# Substitutions in a minibinder against aminoalkylphosphonate N-acetyltransferase

The target is aminoalkylphosphonate N-acetyltransferase.

Target sequence: MNSKVEIRKIQKQDLDFVYKAICELENEVLDFEIFEAIFNENISNPKNLYLIAENEIEALGFISFHTQNLLHHCGLVGEIQEFFIHEKYRGQGVGRLLINEIKDFAEENNLKSIEVTTNKKRVENVAKYESLGFTLSHNKFTIYK

Starting binder, 84 residues: SPYNRNAGISREELIRRIRVHAKLIEGFARKNPALAKRFIEEFIRNYAGALLRLGITQAEIDELAAADGEEAARILREWAERLQ

A model of the two together, with the target as the first chain:
């Protein structure tokens, strides 16, 4: 039934998939040169974990996870920055596979928490994250420029 | 953006950018033609100077600007082959 889904660390050749995915998600043409520079910097940073889910045919999704030490946690925390599953593959457990890798990384590195912020326009994400074990606990306030 | 990006872009890097954009524009052509068109417009805004410097004519750039996503992808691939 299902093609075998494998999870691996993102590599430089995955740039096109990630760029297309995020431009589609934002419905916007992001600056390619700036995006590429940030992508290359972030995937090479040992504090970050960028993972791709793929089968024999194509990439299915990816997740980006950044860690930092925070004073009020007295420790290392991680935040999911991007979490994309191609529409064709949603509802098939791909997101759980990616989250399980993040949980393993968090345990190995003694993270105090795994956090995610979701745009409130994507209301279905609340239920998805709760099903993955997250608790809705905080508000995010933004000053737009 | 006030970026003066891409004025000095190398031939090899421009070819890479052309191929990336051809693939992206083709990928959006049917599903999101408005986004495909915005990719065409932004590509021209960002790279027209380099394209002209490396031998793509203004008439050819105007042809790209008028193209739909499928036609634009074909044009861009032709340019990449010509510049290679």
């Amino acid at each position: 039934m299902n093609s075998k889904v494998e999870i691996r660390k993102i590599q430089k050749q995955d740039l096109d998939f990630v760029y297309k995915a995020i431009c589609e998600l934002e419905n916007e043409v992001l600056d390619f040169e700036i995006f590429e520079a940030i992508f290359n910097e972030n995937i090479s940073n040992p504090k970050n974990l960028y993972l791709i889910a793929e089968n024999e045919i194509e990439a299915l999704g990816f997740i980006s996870f950044h860690t930092q030490n925070l004073l009020h946690h007295c420790g290392l925390v991680g935040e999911i920055q991007e979490f994309f599953i191609h529409e064709k593959y949603r509802g098939q457990g791909v997101g759980r596979l990616l989250i399980n890798e993040i949980k393993d990384f968090a345990e190995e590195n003694n993270l105090k928490s795994i956090e995610v912020t979701t745009n409130k326009k994507r209301v279905e994400n609340v239920a998805k994250y709760e099903s993955l074990g997250f608790t809705l606990s905080h508000n995010k306030f933004t000053i737009y420029k | 953006s006030p970026y003066n990006r891409n004025a000095g872009i190398s031939r090899e890097e421009l070819i890479r950018r052309i191929r990336v954009h051809a693939k992206l524009i083709e990928g959006f052509a049917r599903k999101n033609p408005a986004l495909a068109k915005r990719f065409i417009e932004e590509f021209i805004r960002n790279y027209a100077g380099a394209l002209l410097r490396l031998g793509i004519t203004q008439a050819e750039i105007d042809e790209l600007a008028a193209a739909d996503g499928e036609e634009a992808a074909r044009i861009l691939r032709e340019w990449a082959e010509r510049l290679q």

All structures and binding effects here are model predictions, so experiments might show something different.

## Arg5→Gln/Arg16→Met/Arg17→Trp

The binder's loop residue Arg5 forms a salt bridge with target Asp31. On binder helix 1, Arg16 pairs with target Glu36 and Arg17 rests against target Phe32.

The predicted effect on binding is a loss, and the starting design stays. The mutant cannot be placed reliably, so its contacts are unknown. Removing these positive charges beside an acidic surface is a plausible cause.

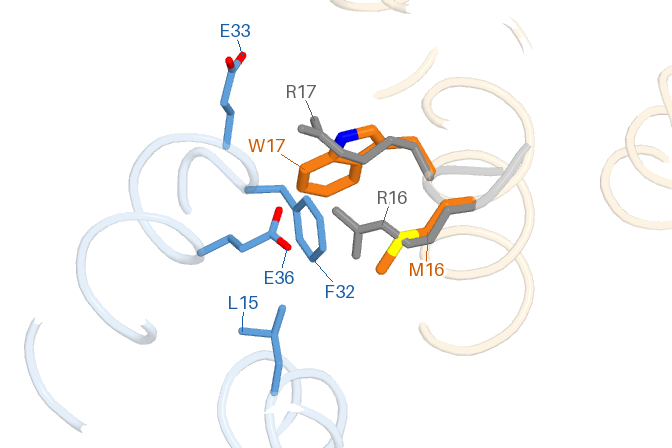
Arg17→Trp and Arg16→Met overlaid on the earlier pose near target Phe32 and Glu36, with old side chains gray, new ones orange and target residues blue. Each close-up shows one of several predicted models, with close polar atoms joined by dashes; the text goes by what most predictions agree on, which may be fewer bonds.

## Leu24→Glu/Asn32→Thr/Leu35→Asn

Leu24, on helix 1, lies against target Tyr19 and Lys20. Loop residue Asn32 hydrogen-bonds to target Asn27, and Leu35, on helix 2, contacts target Glu28.

Once these substitutions are introduced, the modelled interaction weakens sharply, leaving no dependable pose. Polar replacements for both leucines probably sacrifice nonpolar contact, and threonine may be too short to reach target Asn27.

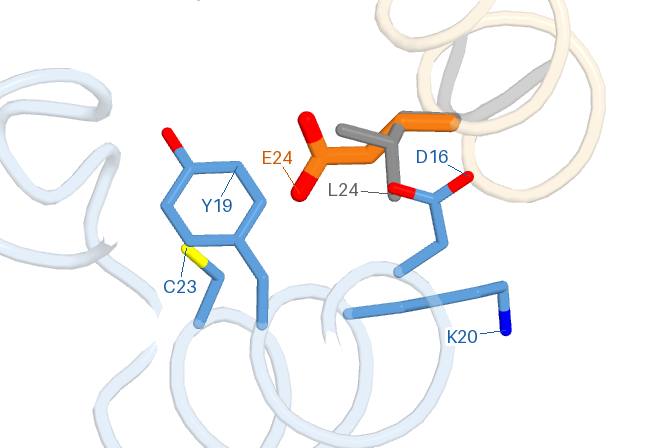
Leu24→Glu overlaid on the earlier pose, near target Asp16, Tyr19 and Lys20.

## Arg5→Ser/Phe28→Leu/Lys31→Leu

Arg5 pairs with target Asp31, while Phe28, on helix 1, covers target Lys20 and Glu24. Lys31, in the following loop, forms salt bridges with target Glu24 and Glu87.

Built from the starting design, this mutant is predicted to be a much weaker binder. Its placement is uncertain, but neither serine nor leucine can form a salt bridge, and leucine offers less surface than the ring it replaces.

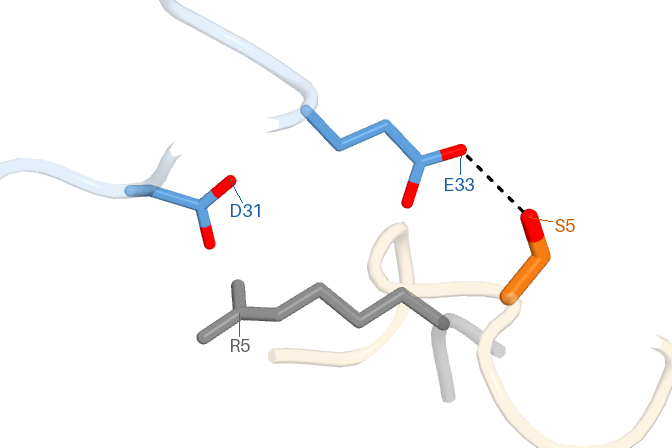
Arg5→Ser beside target Asp31 and Glu33.

## Arg5→Lys/Arg17→Lys/Arg38→Glu

Arg5 meets target Asp31 and Arg17 meets target Phe32. Arg38, on helix 2, hydrogen-bonds to both the side chain and backbone of target Asn27.

The computed result is a loss, with no trustworthy pose. The lysines conserve charge, so I suspect Glu38, which cannot donate arginine's hydrogen bonds and brings negative charge near target Glu28. The lysines could still contribute.

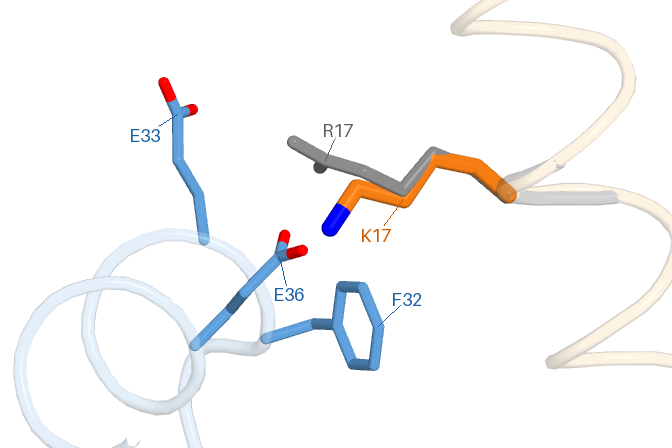
Arg17→Lys overlaid on the earlier pose, near target Phe32, Glu33 and Glu36.

## Arg5→Leu/Glu13→Lys/Lys31→Gln

Glu13, on helix 1, sits close to the like-charged target Glu36. Arg5 pairs with target Asp31, and Lys31 with target Glu24 and Glu87.

With these substitutions, the predicted interaction weakens and the binder's position is unresolved. Lys13 should relieve a repulsion, but any benefit may be outweighed by losing the salt bridges from both loops.

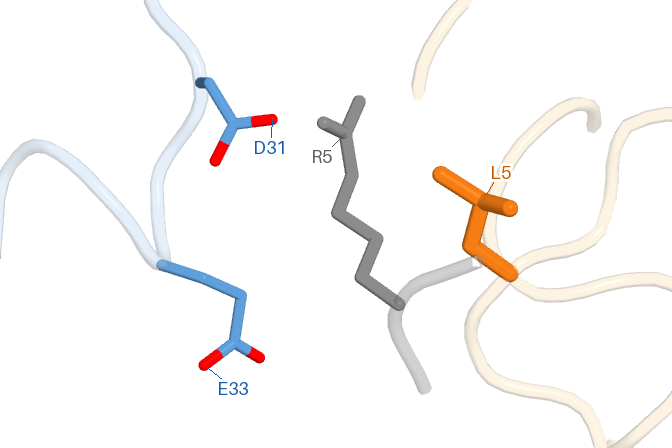
Arg5→Leu beside target Asp31 and Glu33.

## Asn6→His/Arg16→Tyr/Lys31→Arg

Loop residue Asn6 only grazes target Glu33. Arg16 forms its salt bridge with target Glu36, and Lys31 reaches target Glu24 and Glu87.

Against the starting design, this mutant is expected to be the weaker binder. No reliable contacts emerge. Since Arg31 keeps its charge and Asn6 had little contact, losing the Arg16 salt bridge is the simplest guess.

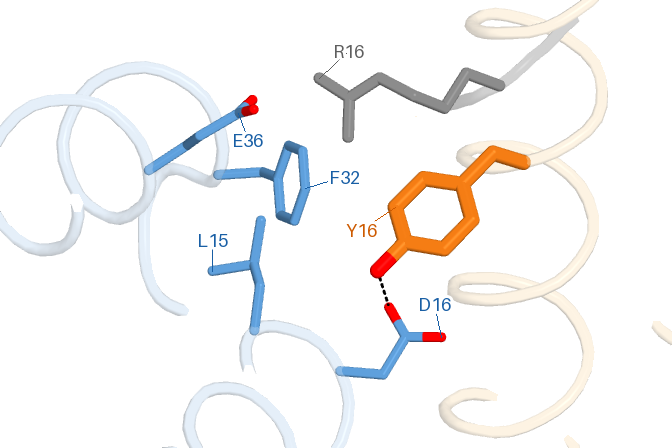
Arg16→Tyr near target Asp16, Phe32 and Glu36.

## Arg17→His/Leu24→Tyr/Arg38→Tyr

Arg17 leans on target Phe32, Leu24 touches target Tyr19 and Lys20, and Arg38 holds target Asn27.

The prediction is a large loss, without a credible pose. Tyr24 may be too bulky against the target helix, and Tyr38 is unlikely to reproduce arginine's hydrogen bonding.

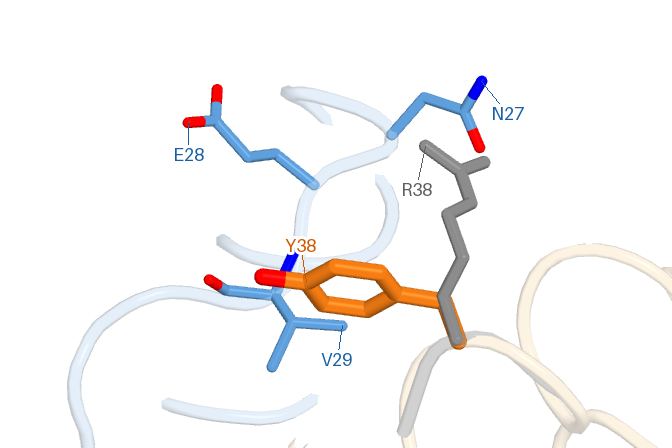
Arg38→Tyr overlaid on the earlier pose, near target Asn27, Glu28 and Val29.

## Arg17→Leu/Phe28→Gln/Lys31→Leu

Arg17 contacts target Phe32. Farther along, Phe28 lies over target Lys20 and Glu24, and Lys31 pairs with target Glu24 and Glu87.

Once these go in, the computed interaction weakens greatly and the pose becomes unreliable. The starting design is still the best design so far. As in the other mutant that changes Phe28 and Lys31 together, stripping the contacts around target Glu24 could be responsible.

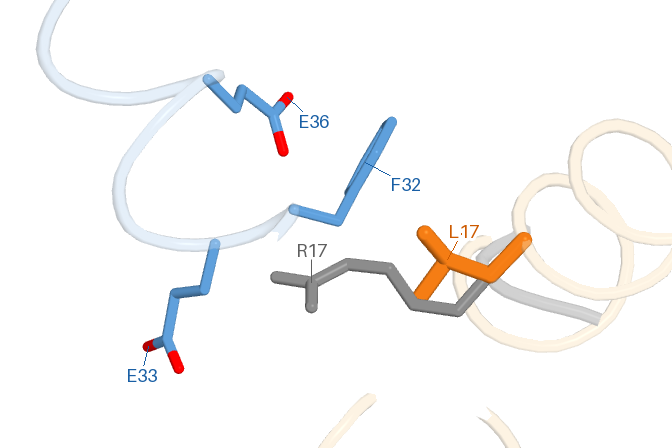
Arg17→Leu near target Phe32, Glu33 and Glu36.

## Tyr3→Phe/Arg17→Leu/Glu42→His

Loop residue Tyr3 has no persistent target contact, and Arg17 rests on target Phe32. Glu42, on helix 2, touches target Val29.

This mutant is predicted to be a much stronger binder than the start, and it becomes the best design so far. Leu17 contacts target Phe32 and Glu33. His42 keeps target Val29 and adds contact and a hydrogen bond with target Asp31, while Phe3 makes no lasting contact.

Elsewhere, binder Lys23 gains a salt bridge with target Asp16, which binder Val20 no longer touches. Binder Phe28 reaches target Cys23, and binder Glu13 comes near the like-charged target Glu33.

Leucine plausibly suits the aromatic neighbor, and histidine removes a negative charge near target Asp31, though neither is tested alone. Leu17 also appeared in the preceding mutant, which suggests that its companions caused that loss.

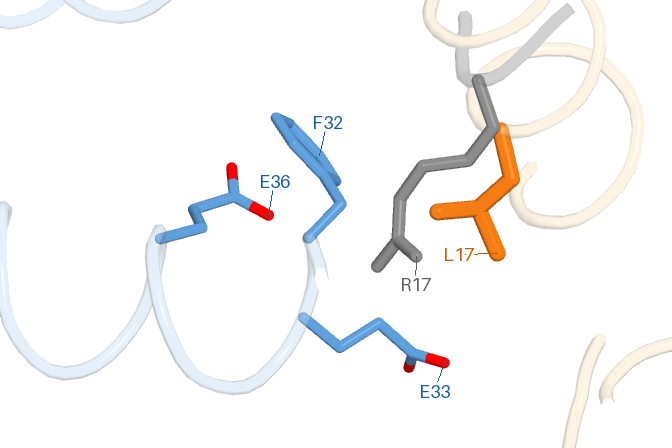
Arg17→Leu beside target Phe32, Glu33 and Glu36.

## Phe28→Lys/Asn32→Phe/Phe39→Leu

In the best design so far, Phe28 covers target Lys20, Cys23 and Glu24, and Asn32 hydrogen-bonds to target Asn27. Phe39, on helix 2, sits against target Tyr19, Cys23 and Val29.

The modelled effect is a large loss, and the mutant finds no convincing position. Lys28 would put a positive charge beside target Lys20, Phe32 in the binder cannot keep asparagine's hydrogen bond, and Leu39 may fit its site poorly.

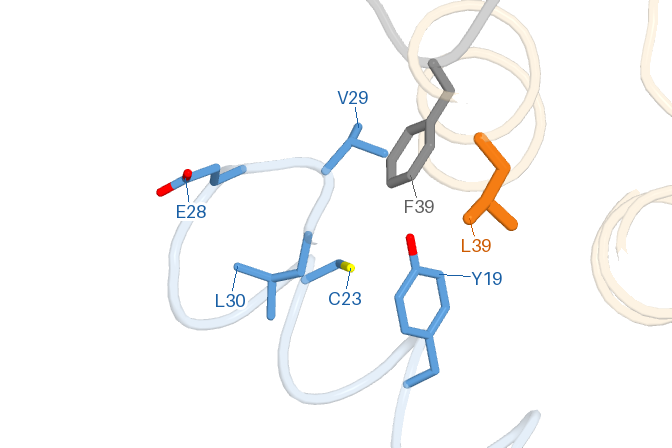
Phe39→Leu near target Tyr19, Cys23 and Val29.

## Arg16→Lys/Arg38→Ser/Phe39→Arg

Arg16 pairs with target Glu36 and Arg38 bonds to target Asn27. Phe39 occupies the patch formed by target Tyr19, Cys23 and Val29.

With these substitutions, the predicted interaction weakens sharply, and no pose can be trusted. Ser38 is probably too short for arginine's hydrogen bonds, and Arg39 would push a charge into a largely nonpolar site.

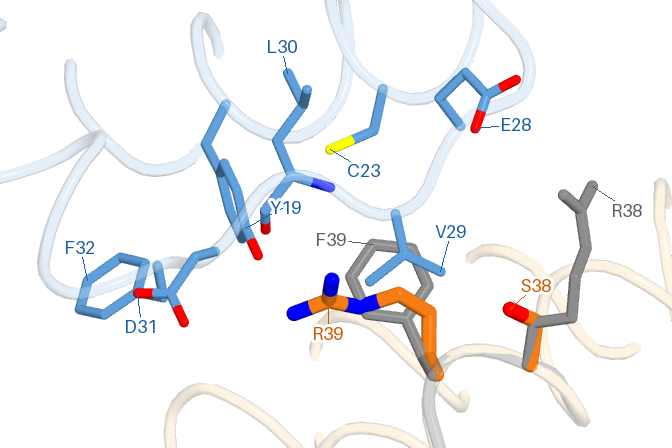
Phe39→Arg and Arg38→Ser overlaid on the earlier pose, near target Tyr19, Cys23, Glu28 and Val29.

## Arg16→Trp/Phe39→Ile/His42→Ile

Arg16 pairs with target Glu36, and Phe39 contacts target Tyr19, Cys23 and Val29. His42 touches target Val29 and hydrogen-bonds to target Asp31.

Built from the best design so far, this mutant is computed to bind far more weakly. Its contacts are unresolved, but the salt bridge and hydrogen bond cannot survive, and β-branched isoleucines may sit awkwardly in helix 2.

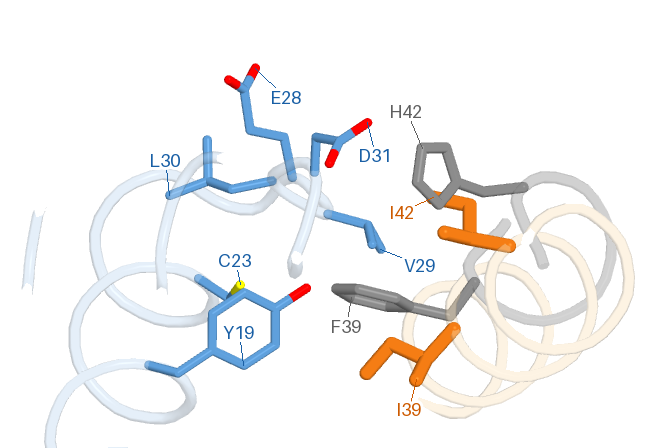
Phe39→Ile and His42→Ile near target Tyr19, Cys23, Val29 and Asp31.

## Val20→Ile/His42→Glu/Ile61→Leu

Val20, on helix 1, touches target Phe32, and His42 meets target Val29 and Asp31. Ile61, on helix 3, has no regular contact with the target.

The prediction is a large loss, with no settled pose. Restoring Glu42 returns a negative charge near target Asp31, which supports a role for His42 in the earlier gain. Crowding by Ile20 or an internal effect of Leu61 remains possible.

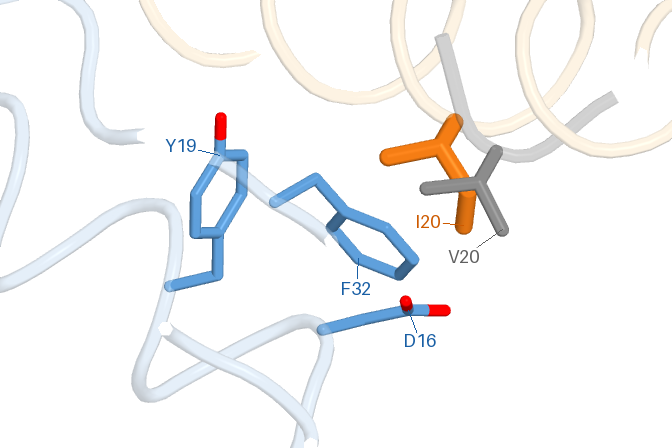
Val20→Ile near target Asp16, Tyr19 and Phe32.

## Leu24→Asn/Gly27→Ser/Phe39→Met

Leu24 lies against target Tyr19 and Lys20, and Gly27, also on helix 1, just brushes target Lys20. Phe39 contacts target Tyr19, Cys23 and Val29.

Once these substitutions are introduced, the modelled interaction strengthens greatly, giving a new best design so far. Asn24 keeps only target Tyr19, and Ser27 still just brushes target Lys20. Met39 retains target Cys23 and Val29 but leaves Tyr19, while binder Leu35 gains target Val29.

The substituted residues gain no partners, so their contacts do not explain the improvement. Perhaps flexible, unbranched methionine lets helix 2 settle in a way that leucine and isoleucine do not, but the credit cannot be assigned.

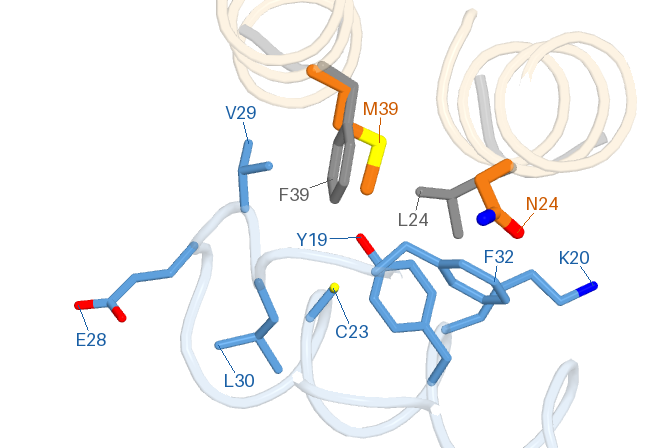
Phe39→Met and Leu24→Asn near target Tyr19, Lys20, Cys23 and Val29.

## Arg16→Lys/Asn24→Asp/His42→Phe

Arg16 pairs with target Glu36 and Asn24 touches target Tyr19. His42 still contacts target Val29 and Asp31, now without the hydrogen bond.

Against the best design so far, this mutant is predicted to be much the weaker binder, and its placement is unreliable. Asp24, like Glu24 earlier, may be repelled by target Asp16. Phe42 offers nothing polar to target Asp31, and Lys16 has less reach than arginine.

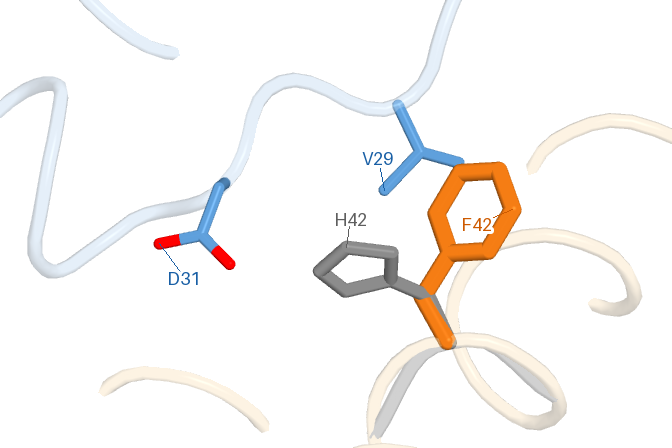
His42→Phe overlaid on the earlier pose, beside target Val29 and Asp31.

## Ile9→Lys/Leu35→Glu/Asn46→Arg

Loop residue Ile9 has no stable target contact. Leu35 lies against target Glu28 and Val29, and Asn46, on helix 2, hydrogen-bonds to target Asp31.

The computed effect is a large loss, with no dependable pose. Glu35 would set a negative charge against target Glu28 and give up nonpolar contact. Arg46 complements target Asp31 in charge but may be too long.

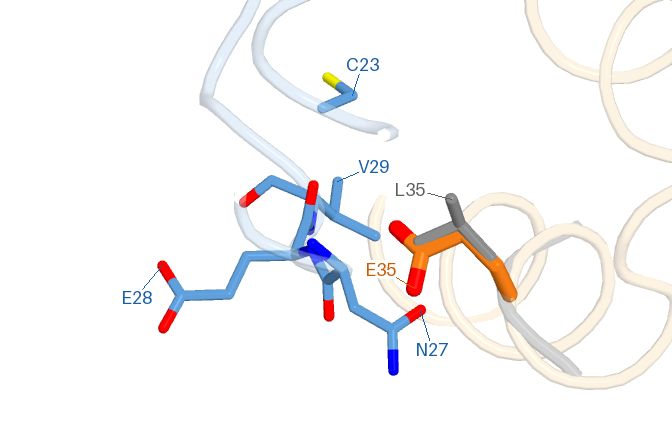
Leu35→Glu overlaid on the earlier pose, near target Asn27, Glu28 and Val29.

## The best design overall

The best design carries Tyr3→Phe/Arg17→Leu/Glu42→His together with Leu24→Asn/Gly27→Ser/Phe39→Met. It is predicted to bind far better than the start, with a confidently modelled interface.

Final sequence: SPFNRNAGISREELIRLIRVHAKNIESFARKNPALAKRMIEHFIRNYAGALLRLGITQAEIDELAAADGEEAARILREWAERLQ

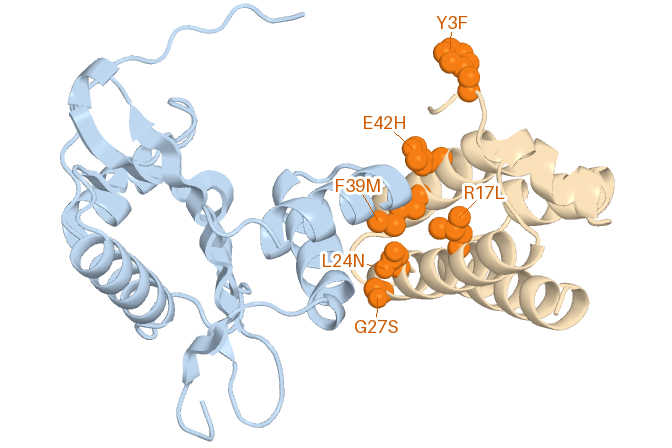
The whole final complex, with the target pale blue, the binder pale orange and side chains that differ from the start as orange spheres.

## What this target wants from a binder

The predictions favor a nonpolar core surrounded by positive charges and hydrogen bonds. Binder Leu17 and Val20 cover target Phe32, Phe28 covers target Lys20, Cys23 and Glu24, and Leu35 and Met39 meet target Val29. Small, neutral Asn24 suits target Tyr19.

Around that core, binder Arg5 pairs with target Asp31 and Glu33, Arg16 with target Glu36, Lys23 with target Asp16, and Lys31 with target Glu24. Binder Asn32 and Arg38 hydrogen-bond to target Asn27. Binder His42 and Asn46 offer neutral, polar partners to target Asp31, and Tyr47 hydrogen-bonds to target Glu33.

The predictions argue against acidic residues at binder positions 24, 35, 38 and 42, against charged or branched side chains at 39, and against giving up the Phe28 ring or the salt bridges. Every mutant combines several substitutions, so each single-position preference remains an inference.